# Nanobody variants against the uDENN domain of SMCR8

Our target was the uDENN domain of the human guanine nucleotide exchange protein SMCR8.

Target sequence: LSGAKFSRDFILISEFSEQVGPQPLLTIPNDTKVFGTFDLNYFSLRIMSVDYQASFVGHPPGSAYPKLNFVEDSKVVLGDSKEGAFAYVHHLTLYDLEARGFVRPFCMAYISADQHKIMQQFQELSAEFSRASECLKTGNRKAFAGELEKKLKDLDYTRTVLHTETEIQKKAN

Starting nanobody, numbered sequentially along the chain: QVQLVESGGGLVQPGGSLRLSCAASGFTFSNANITWVRQAPGKGPEWIAVILKDGITDRTDSTKGRFTISRDNAKNTLYLQMTSLKPEDTALYYCAKREHPLSPGYYRGPGTQVTVSS

Predicted complex (target, then binder):
């Protein structure tokens, strides 16, 4: 409420990094003057620490990826008196070959000093962020599948080379 | 010249305890958020815990209640107190800090080996 450490509403996108843990990835707008003394690292820790694993609901029927543990997006509102902020927080996961289990947690937060705005606009925020999440997931699934196909081709080539070398050795003996 | 140097690892039996240290130099330690990370042979890194400059901490679920992160700003040293150690805790443990805000780069130390074996 009073004591906000930032000058206007903004969006923070955070990720879970295997190397440093929860961290800010980007802000919208990307203007450091907006933040004043707002602690992006602290807030990324705060919003990423919300009980993400409790939202697991299993695979939707007919999912194209029945063997993967699908985690449905979660949505919460929180207040933080340290930063003078209220936030709509939207959790999602994306596929990432560098992540444990090939899944990386992300969080998108709309941050405002005005609690009533957040509460009154919850449905609108939920709809907009769900739409953005689905767009991100769609692009991510295509990219991830492409990277997997490349790795499978590389492995198949290696297997073929090794089999060929083995057959040449058998005939030479 | 950011440097992070871990120590305190070793061989310990299941159920045992160790305290790891991370000596820091080349930056203002008291203004830094610092993490512990571990990496088992043949596996990717696994974040363990973070302590922010103001002393706020967080940790991964797999070690919750067994590992405690702390700092001593007067000694420029980060600690990880480990208790109730299990064989699956065997890994190279290192400390890390982010290079710049909103940048993916980080500094890390060479690590200290922890081996939990009966």
């Amino acid at each position: 409420l009073s004591g906000a450490k930032f000058s206007r509403d903004f969006i923070l996108i955070s990720e879970f990094s295997e190397q440093v843990g929860p961290q800010p990835l980007l802000t919208i707008p990307n203007d450091t003057k907006v933040f004043g003394t707002f602690d992006l690292n602290y807030f990324s820790l705060r919003i990423m620490s919300v009980d993400y694993q409790a939202s697991f609901v299993g695979h939707p029927p007919g999912s194209a990826y029945p063997k993967l543990n699908f985690v449905e997006d979660s949505k919460v509102v929180l207040g933080d008196s340290k930063e003078g902020a209220f936030a709509y927080v939207h959790h999602l996961t994306l596929y990432d070959l560098e992540a444990r289990g090939f899944v990386r947690p992300f969080c998108m937060a709309y941050i405002s000093a005005d609690q009533h705005k957040i509460m009154q606009q919850f449905q609108e925020l939920s709809a907009e962020f769900s739409r953005a999440s689905e767009c991100l997931k769609t692009g991510n699934r295509k990219a991830f599948a492409g990277e997997l196909e490349k790795k499978l081709k590389d492995l198949d080539y290696t297997r073929t080379v090794l089999h060929t070398e083995t057959e040449i050795q058998k005939k030479a003996n | 010249q950011v440097q992070l140097v871990e120590s305190g690892g070793g061989l310990v039996q299941p159920g045992g305890s160790l305290r790891l240290s991370c000596a820091a130099s080349g930056f203002t330690f008291s203004n830094a958020n610092i993490t512990w990370v571990r990496q088992a042979p043949g596996k990717g890194p696994e974040w363990i815990a973070v302590i922010l400059k103001d002393g706020i901490t967080d940790r991964t679920d797999s070690t919750k209640g067994r590992f405690t992160i702390s700092r001593d700003n007067a000694k420029n040293t980060l600690y990880l107190q480990m208790t109730s150690l299990k064989p699956e805790d065997t890994a190279l443990y290192y400390c890390a800090k982010r290079e710049h805000p909103l940048s993916p780069g980080y500094y890390r130390g060479p690590g200290t080996q922890v081996t939990v074996s009966s």

Every structure and binding effect here was computed, and none was measured.

## I34L+K53N+I56Q+T57I

The I34L+K53N+I56Q+T57I variant, set against the starting nanobody, was predicted to be a far weaker binder. Beforehand, I56 in the binder's CDR2 had rested against target Y42 and K82, and K53 had grazed target D39. Binder I34 and T57 had no regular partner. The variant could not be placed reliably on the target, so we could not trace the damage to any one swap. The start remained the current lead.

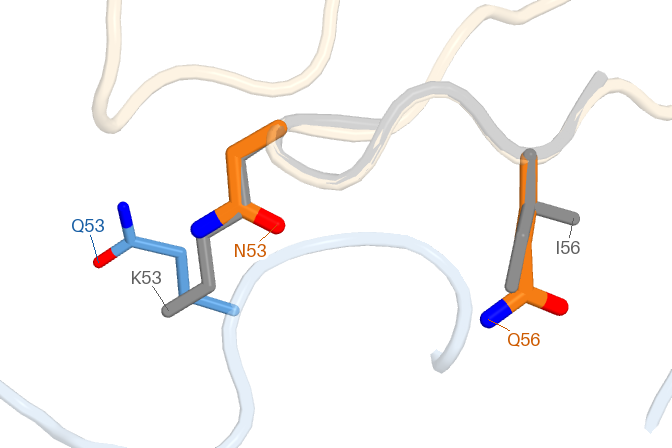
I56Q and K53N with target Q53, the old binder laid onto the new pose, with old side chains gray, new ones orange and target residues blue. The close-ups each come from a single predicted structure, whose polar contacts are dashed; the discussion ignores those that don't recur across predictions.

## K53D+D58F+L102N+P104R

For K53D+D58F+L102N+P104R, the prediction was improved binding, and this design became the current lead. In CDR2, reversing the charge gave D53 a salt bridge to target K82, while F58 packed against target S49, where aspartate had made a hydrogen bond. In CDR3, N102 kept leucine's contact with target L40 and added something a leucine side chain cannot offer: hydrogen bonds to the backbone of F38 and L40. Binder R104, replacing an unengaged proline, bonded to target Q23 and the P24 backbone. With all these changes and a shifted pose, no single swap could take the credit.

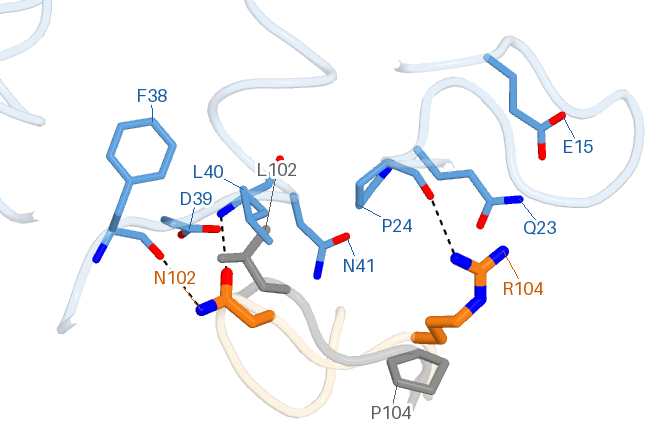
L102N and P104R with target Q23, P24, F38 and L40, the old binder laid onto the new pose.

## R104N

R104N came out essentially level with the current lead in predicted binding. The shorter asparagine lost the hydrogen bonds to target Q23 and P24, while binder D54 gained a salt bridge to target R46. Either arginine's bonds were worth little, or gains elsewhere covered for them. R104 stayed.

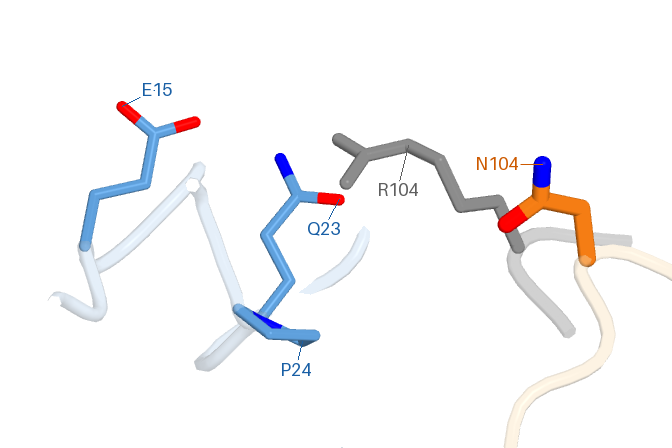
R104N with target E15, Q23 and P24.

## V50Y

Following V50Y, modelled binding was about the same. Valine and tyrosine both leaned on L45, in a target helix. This CDR2 position apparently had room for a ring but no need of one, and V50 was kept.

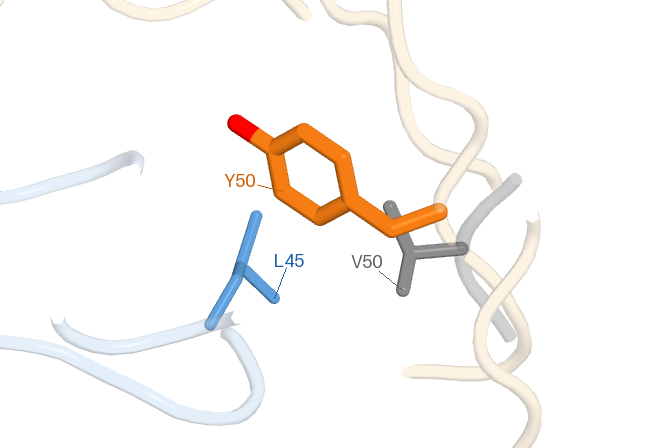
V50Y with target L45.

## F58Q+R59H+N102S+R104Y

Compared with the current lead, the binder carrying F58Q+R59H+N102S+R104Y showed a large loss of predicted affinity and was dropped. The swaps removed the ring against target S49, an arginine that skimmed target Y52, and two CDR3 side chains that bonded to target backbone. No dependable pose emerged, so what their replacements did remained unknown.

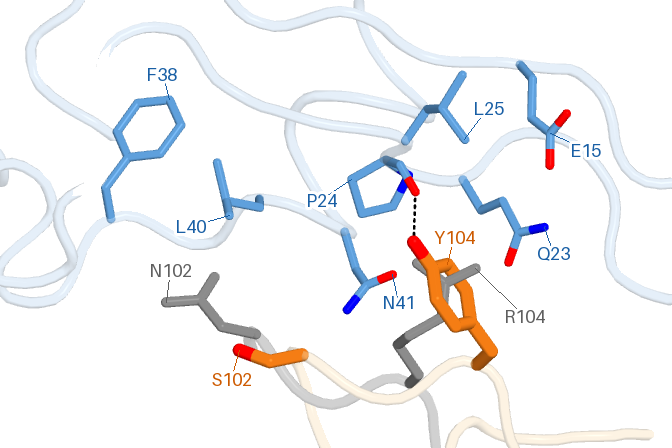
R104Y and N102S with target Q23, P24, F38 and L40.

## Y106I

The Y106I variant was computed to bind about as well as the current lead. In CDR3, tyrosine had packed against target V20 and hydrogen-bonded to its backbone, whereas isoleucine made no lasting contact. Tyrosine's contacts therefore seemed dispensable, though the swap was not carried forward.

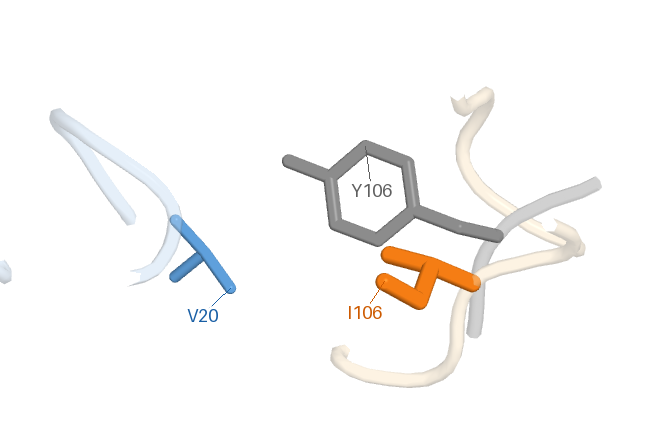
Y106I with target V20.

## Y106W

With Y106W, the model returned improved binding. Tryptophan gave up the backbone hydrogen bond but still lay against V20, on a target strand, and its broader ring plausibly covered that hydrophobic side chain better. Binder F58 also picked up target M48, and S62 reached target R100. This design became the current lead.

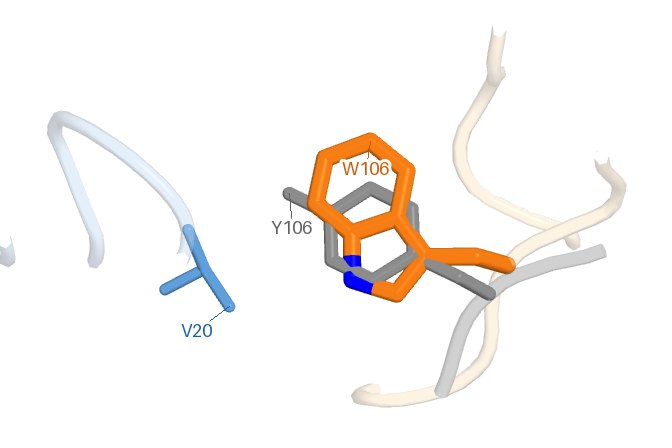
Y106W with target V20.

## I56M+R98S+P101H+S103H

I56M+R98S+P101H+S103H was a large predicted regression, and the current lead stood. Binder M56 packed against target R46, which isoleucine had only brushed, and H101 added target N41 to proline's contact with D39. But positions 98 and 103 lost their hold on N41, and binder N102 lost its bond to the target F38 backbone. A disturbed CDR3 was one possible explanation.

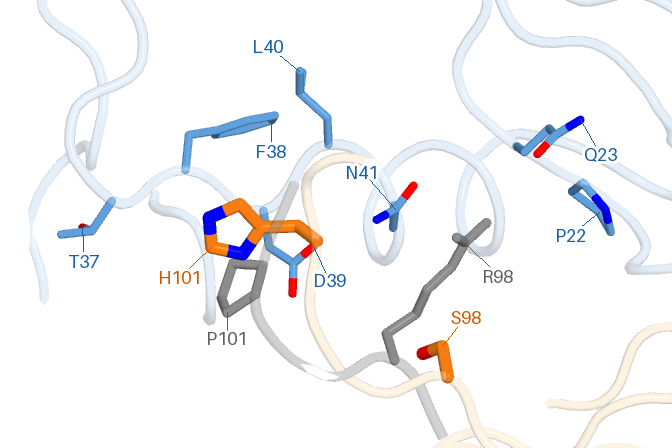
P101H and R98S with target Q23, D39 and N41.

## D53Y+I56L+F58Y+W106N

After D53Y+I56L+F58Y+W106N, predicted binding was reduced. Binder L56 settled against target R46 and S49, and Y58 exchanged target M48 for F16. Meanwhile, Y53 replaced the salt bridge with packing against target Y42 and K82, and N106 let go of target V20. The new packing may have been too little to repay the loss of tryptophan. None of these swaps was kept.

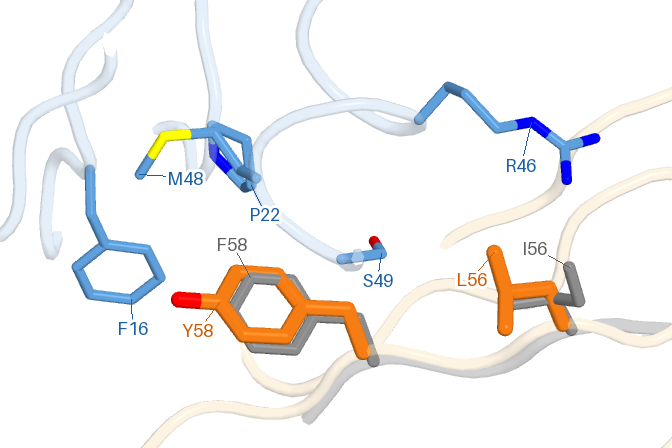
F58Y and I56L with target F16, P22, R46 and S49.

## F58M

Relative to the current lead, the binder carrying F58M showed no real change in computed affinity. Methionine touched the same target residues as phenylalanine: P22, M48 and S49. That suggested this patch needed hydrophobic bulk, with or without an aromatic ring. F58 remained.

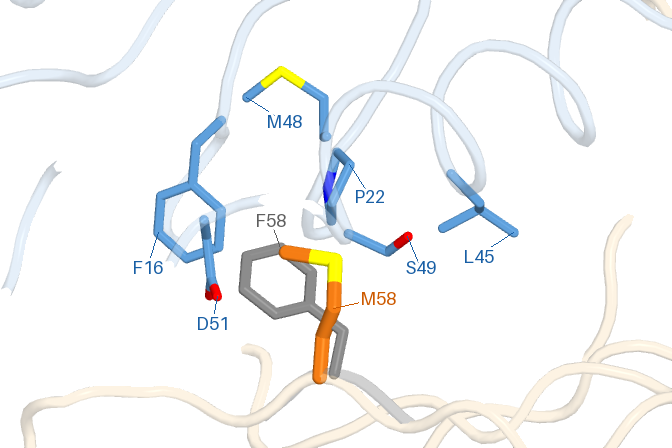
F58M with target P22, M48 and S49.

## V50I+L52M+I56D+N102Q

The V50I+L52M+I56D+N102Q variant was modelled as a weaker binder than the current lead and was set aside. Binder I50 and M52 both kept target L45, with M52 adding Y42 and R46, while D56 found no stable partner. The longer Q102 reached target F35 and bonded to the backbone of G36 and F38, rather than F38 and L40. Binder F58 slipped off target P22 and M48. This mixture of gains and losses pointed to no clear cause.

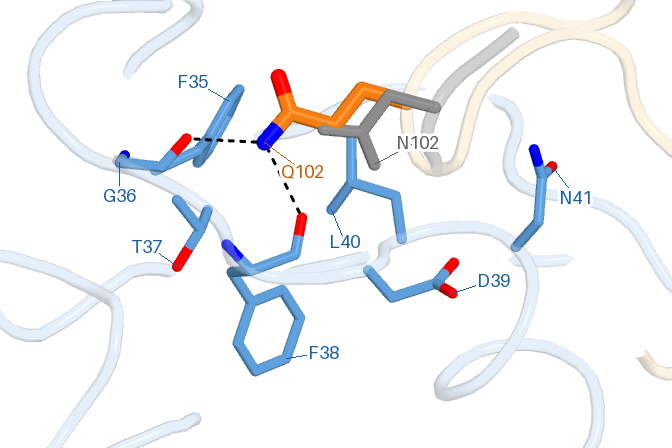
N102Q with target F35, G36, F38 and L40.

## N33P+F58L+E99P+W106Y

For N33P+F58L+E99P+W106Y, the calculation gave roughly unaltered binding, so the current lead held. In CDR1, P33 met target L45 as asparagine had. Binder L58 traded target P22 for Y52, position 99 stayed unengaged, and Y106 restored the hydrogen bond to the target V20 backbone. Since tyrosine had earlier trailed tryptophan, another swap may have made up the difference.

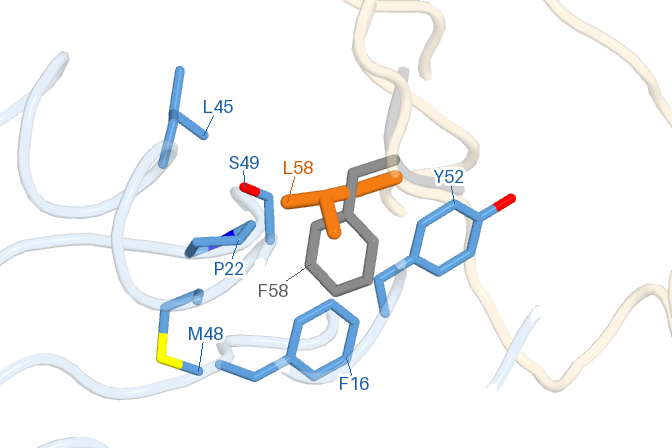
F58L with target P22, M48, S49 and Y52.

## W106Q

W106Q marked a steep fall from the current lead in predicted binding, and W106 stayed. Glutamine lost contact with target V20, and the effects spread: binder L52 left target L45, and F58 left target P22 and M48. Recall that isoleucine had also lost V20, yet matched tyrosine. The missing contact alone was thus an incomplete explanation, and glutamine's polarity may have mattered too.

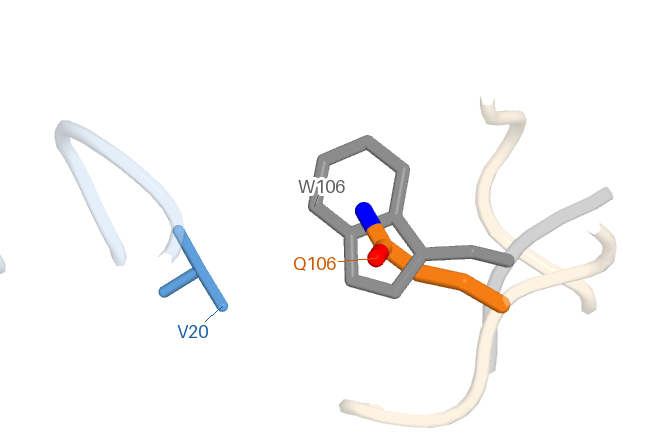
W106Q with target V20.

## R98S+P101K+N102L+S103L

Following R98S+P101K+N102L+S103L, computed binding was sharply reduced, and the design was discarded. Binder S98 hydrogen-bonded to target N41, and K101 made backbone bonds with target L40 and N41. The leucines, however, gave up the hydrogen bonds of binder N102 and S103. The pose also shifted, pulling binder L52 off target L45 and F58 off target P22 and M48. The new bonds apparently could not offset that disruption.

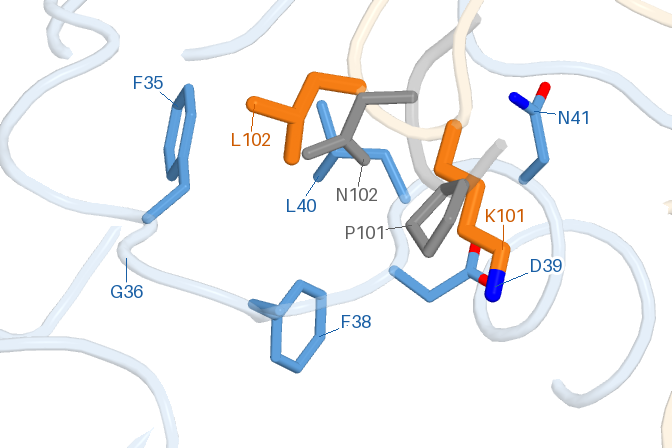
N102L and P101K with target F38, D39, L40 and N41.

## N33P

Compared with the current lead, the binder carrying N33P alone showed a slight gain in predicted affinity. Position 33 still rested on target L45, but binder N31 gained a backbone hydrogen bond to target K82, and L52 reached target R46. Proline restricts the backbone, so it may have steadied CDR1 in a useful shape. This design took over as the current lead.

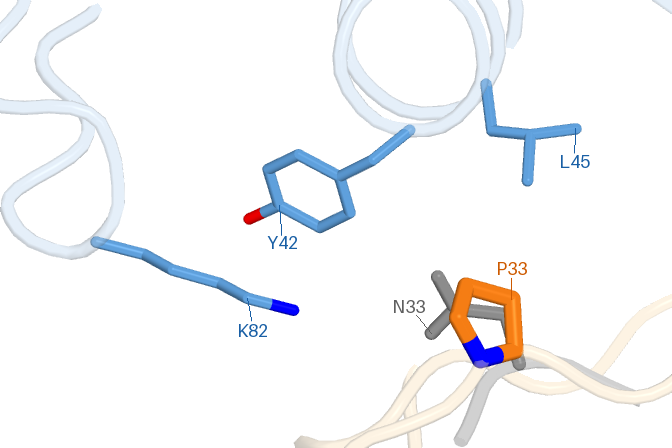
N33P with target Y42, L45 and K82.

## N31D+L52F+F58L+H100E

The N31D+L52F+F58L+H100E variant, set against the current lead, was predicted to bind far more weakly and went no further. Binder D31 and E100 preserved the backbone bonds to target K82 and N41. F52 spread onto target Y42 and S49, while L58 lost target F16 and gained Q53. Binder D54 lost its salt bridge to target R46. Crowding at 52 or the added negative charge might have hurt, but the contacts did not explain so large a drop.

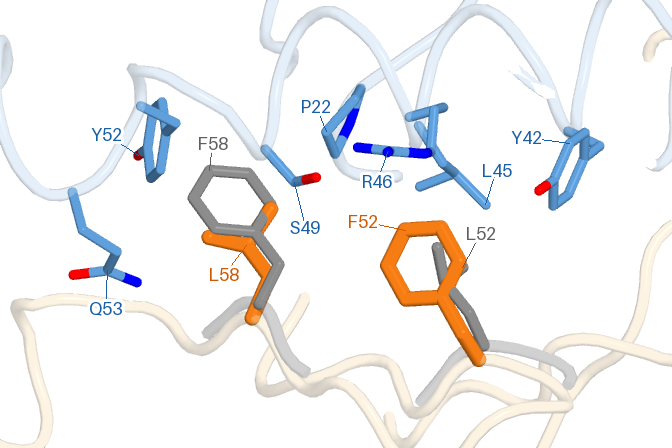
F58L and L52F with target Y42, L45, R46, S49 and Y52.

## V50Y+F58I+R98L+P101Y

The prediction for V50Y+F58I+R98L+P101Y was impaired binding, which left the current lead in place. Binder Y50 and L98 kept their partners, target L45 and N41, while I58 gained target L45 but lost F16 and Y52. Y101 extended across target T37 to D39, yet binder positions 100, 101 and 102 each lost a hydrogen bond to target L40 or N41. Replacing proline may have loosened the loop's fit.

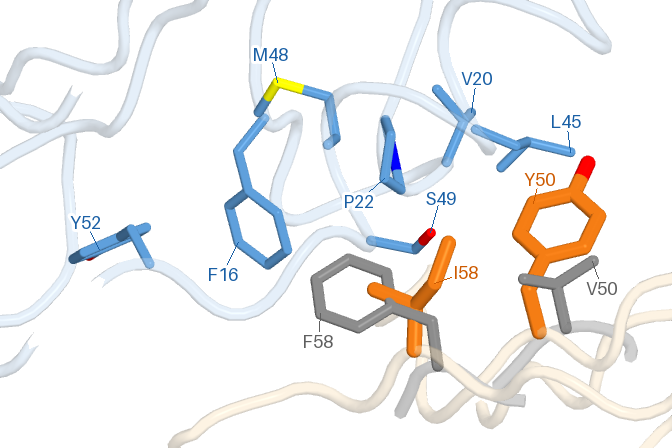
F58I and V50Y with target F16, P22, L45, S49 and Y52.

## D53Q

D53Q amounted to no appreciable change from the current lead in modelled binding. Glutamine packed against target Y42 and K82, where aspartate had formed a salt bridge with K82. That charge pair therefore looked replaceable, as salt bridges exposed to water often are. D53 was retained.

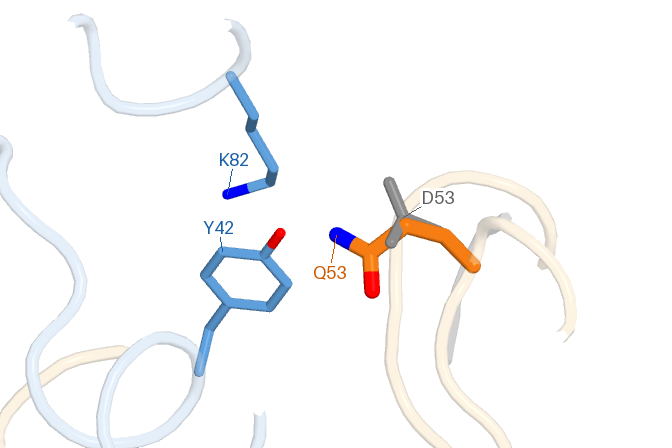
D53Q with target Y42 and K82.

## F58L

After F58L on its own, predicted binding was essentially unaltered. Phenylalanine had touched target F16, P22, S49 and Y52, and leucine kept only S49. New contacts elsewhere may have compensated, including binder W47 against target Y52 and a hydrogen bond from binder T60 to target R100. The swap was not adopted.

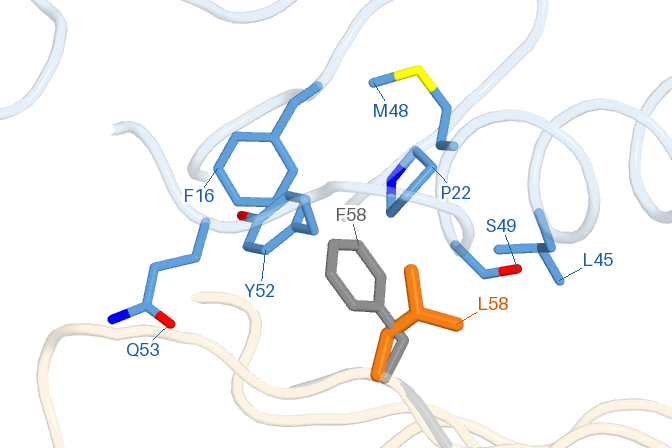
F58L with target F16, P22, S49 and Y52.

## N33P+K53D+D58F+L102N+P104R+Y106W

These accumulated swaps gave the best design overall, which was predicted to bind far better than the start, with a confidently modelled interface.

Final sequence: QVQLVESGGGLVQPGGSLRLSCAASGFTFSNAPITWVRQAPGKGPEWIAVILDDGITFRTDSTKGRFTISRDNAKNTLYLQMTSLKPEDTALYYCAKREHPNSRGWYRGPGTQVTVSS

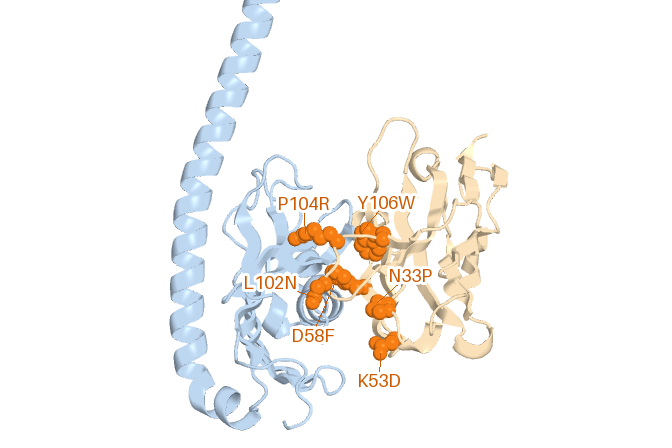
The whole final complex, target pale blue and binder pale orange, with side chains that differ from the start as orange spheres.

So what did this target want from a binder? First, the predictions favored hydrophobic cover for its strand residues. Tryptophan was the best residue tried at binder position 106, against target V20. Framework W47, never swapped, lay across target F16 and V20 to P22.

Second, they favored nonpolar side chains along the target helix bearing L45 and S49. Binder P33, V50 and L52 gathered around L45, with the proline giving a small edge and tyrosine tolerated at 50. At binder position 58, phenylalanine, methionine and leucine served about equally.

Third, they favored a CDR3 that hydrogen-bonded around target L40 and N41, with R98, P101, N102 and S103 in place, although those residues were only ever changed in groups. The binder's D53 salt bridge and R104 hydrogen bonds could each be given up at little predicted cost.

What the predictions argued against was a polar amide at binder position 106, most clearly glutamine, and replacing several residues from 98 to 104 together once that loop was seated. Extra contacts alone were a poor guide, since several designs that gained them were still predicted to bind less well.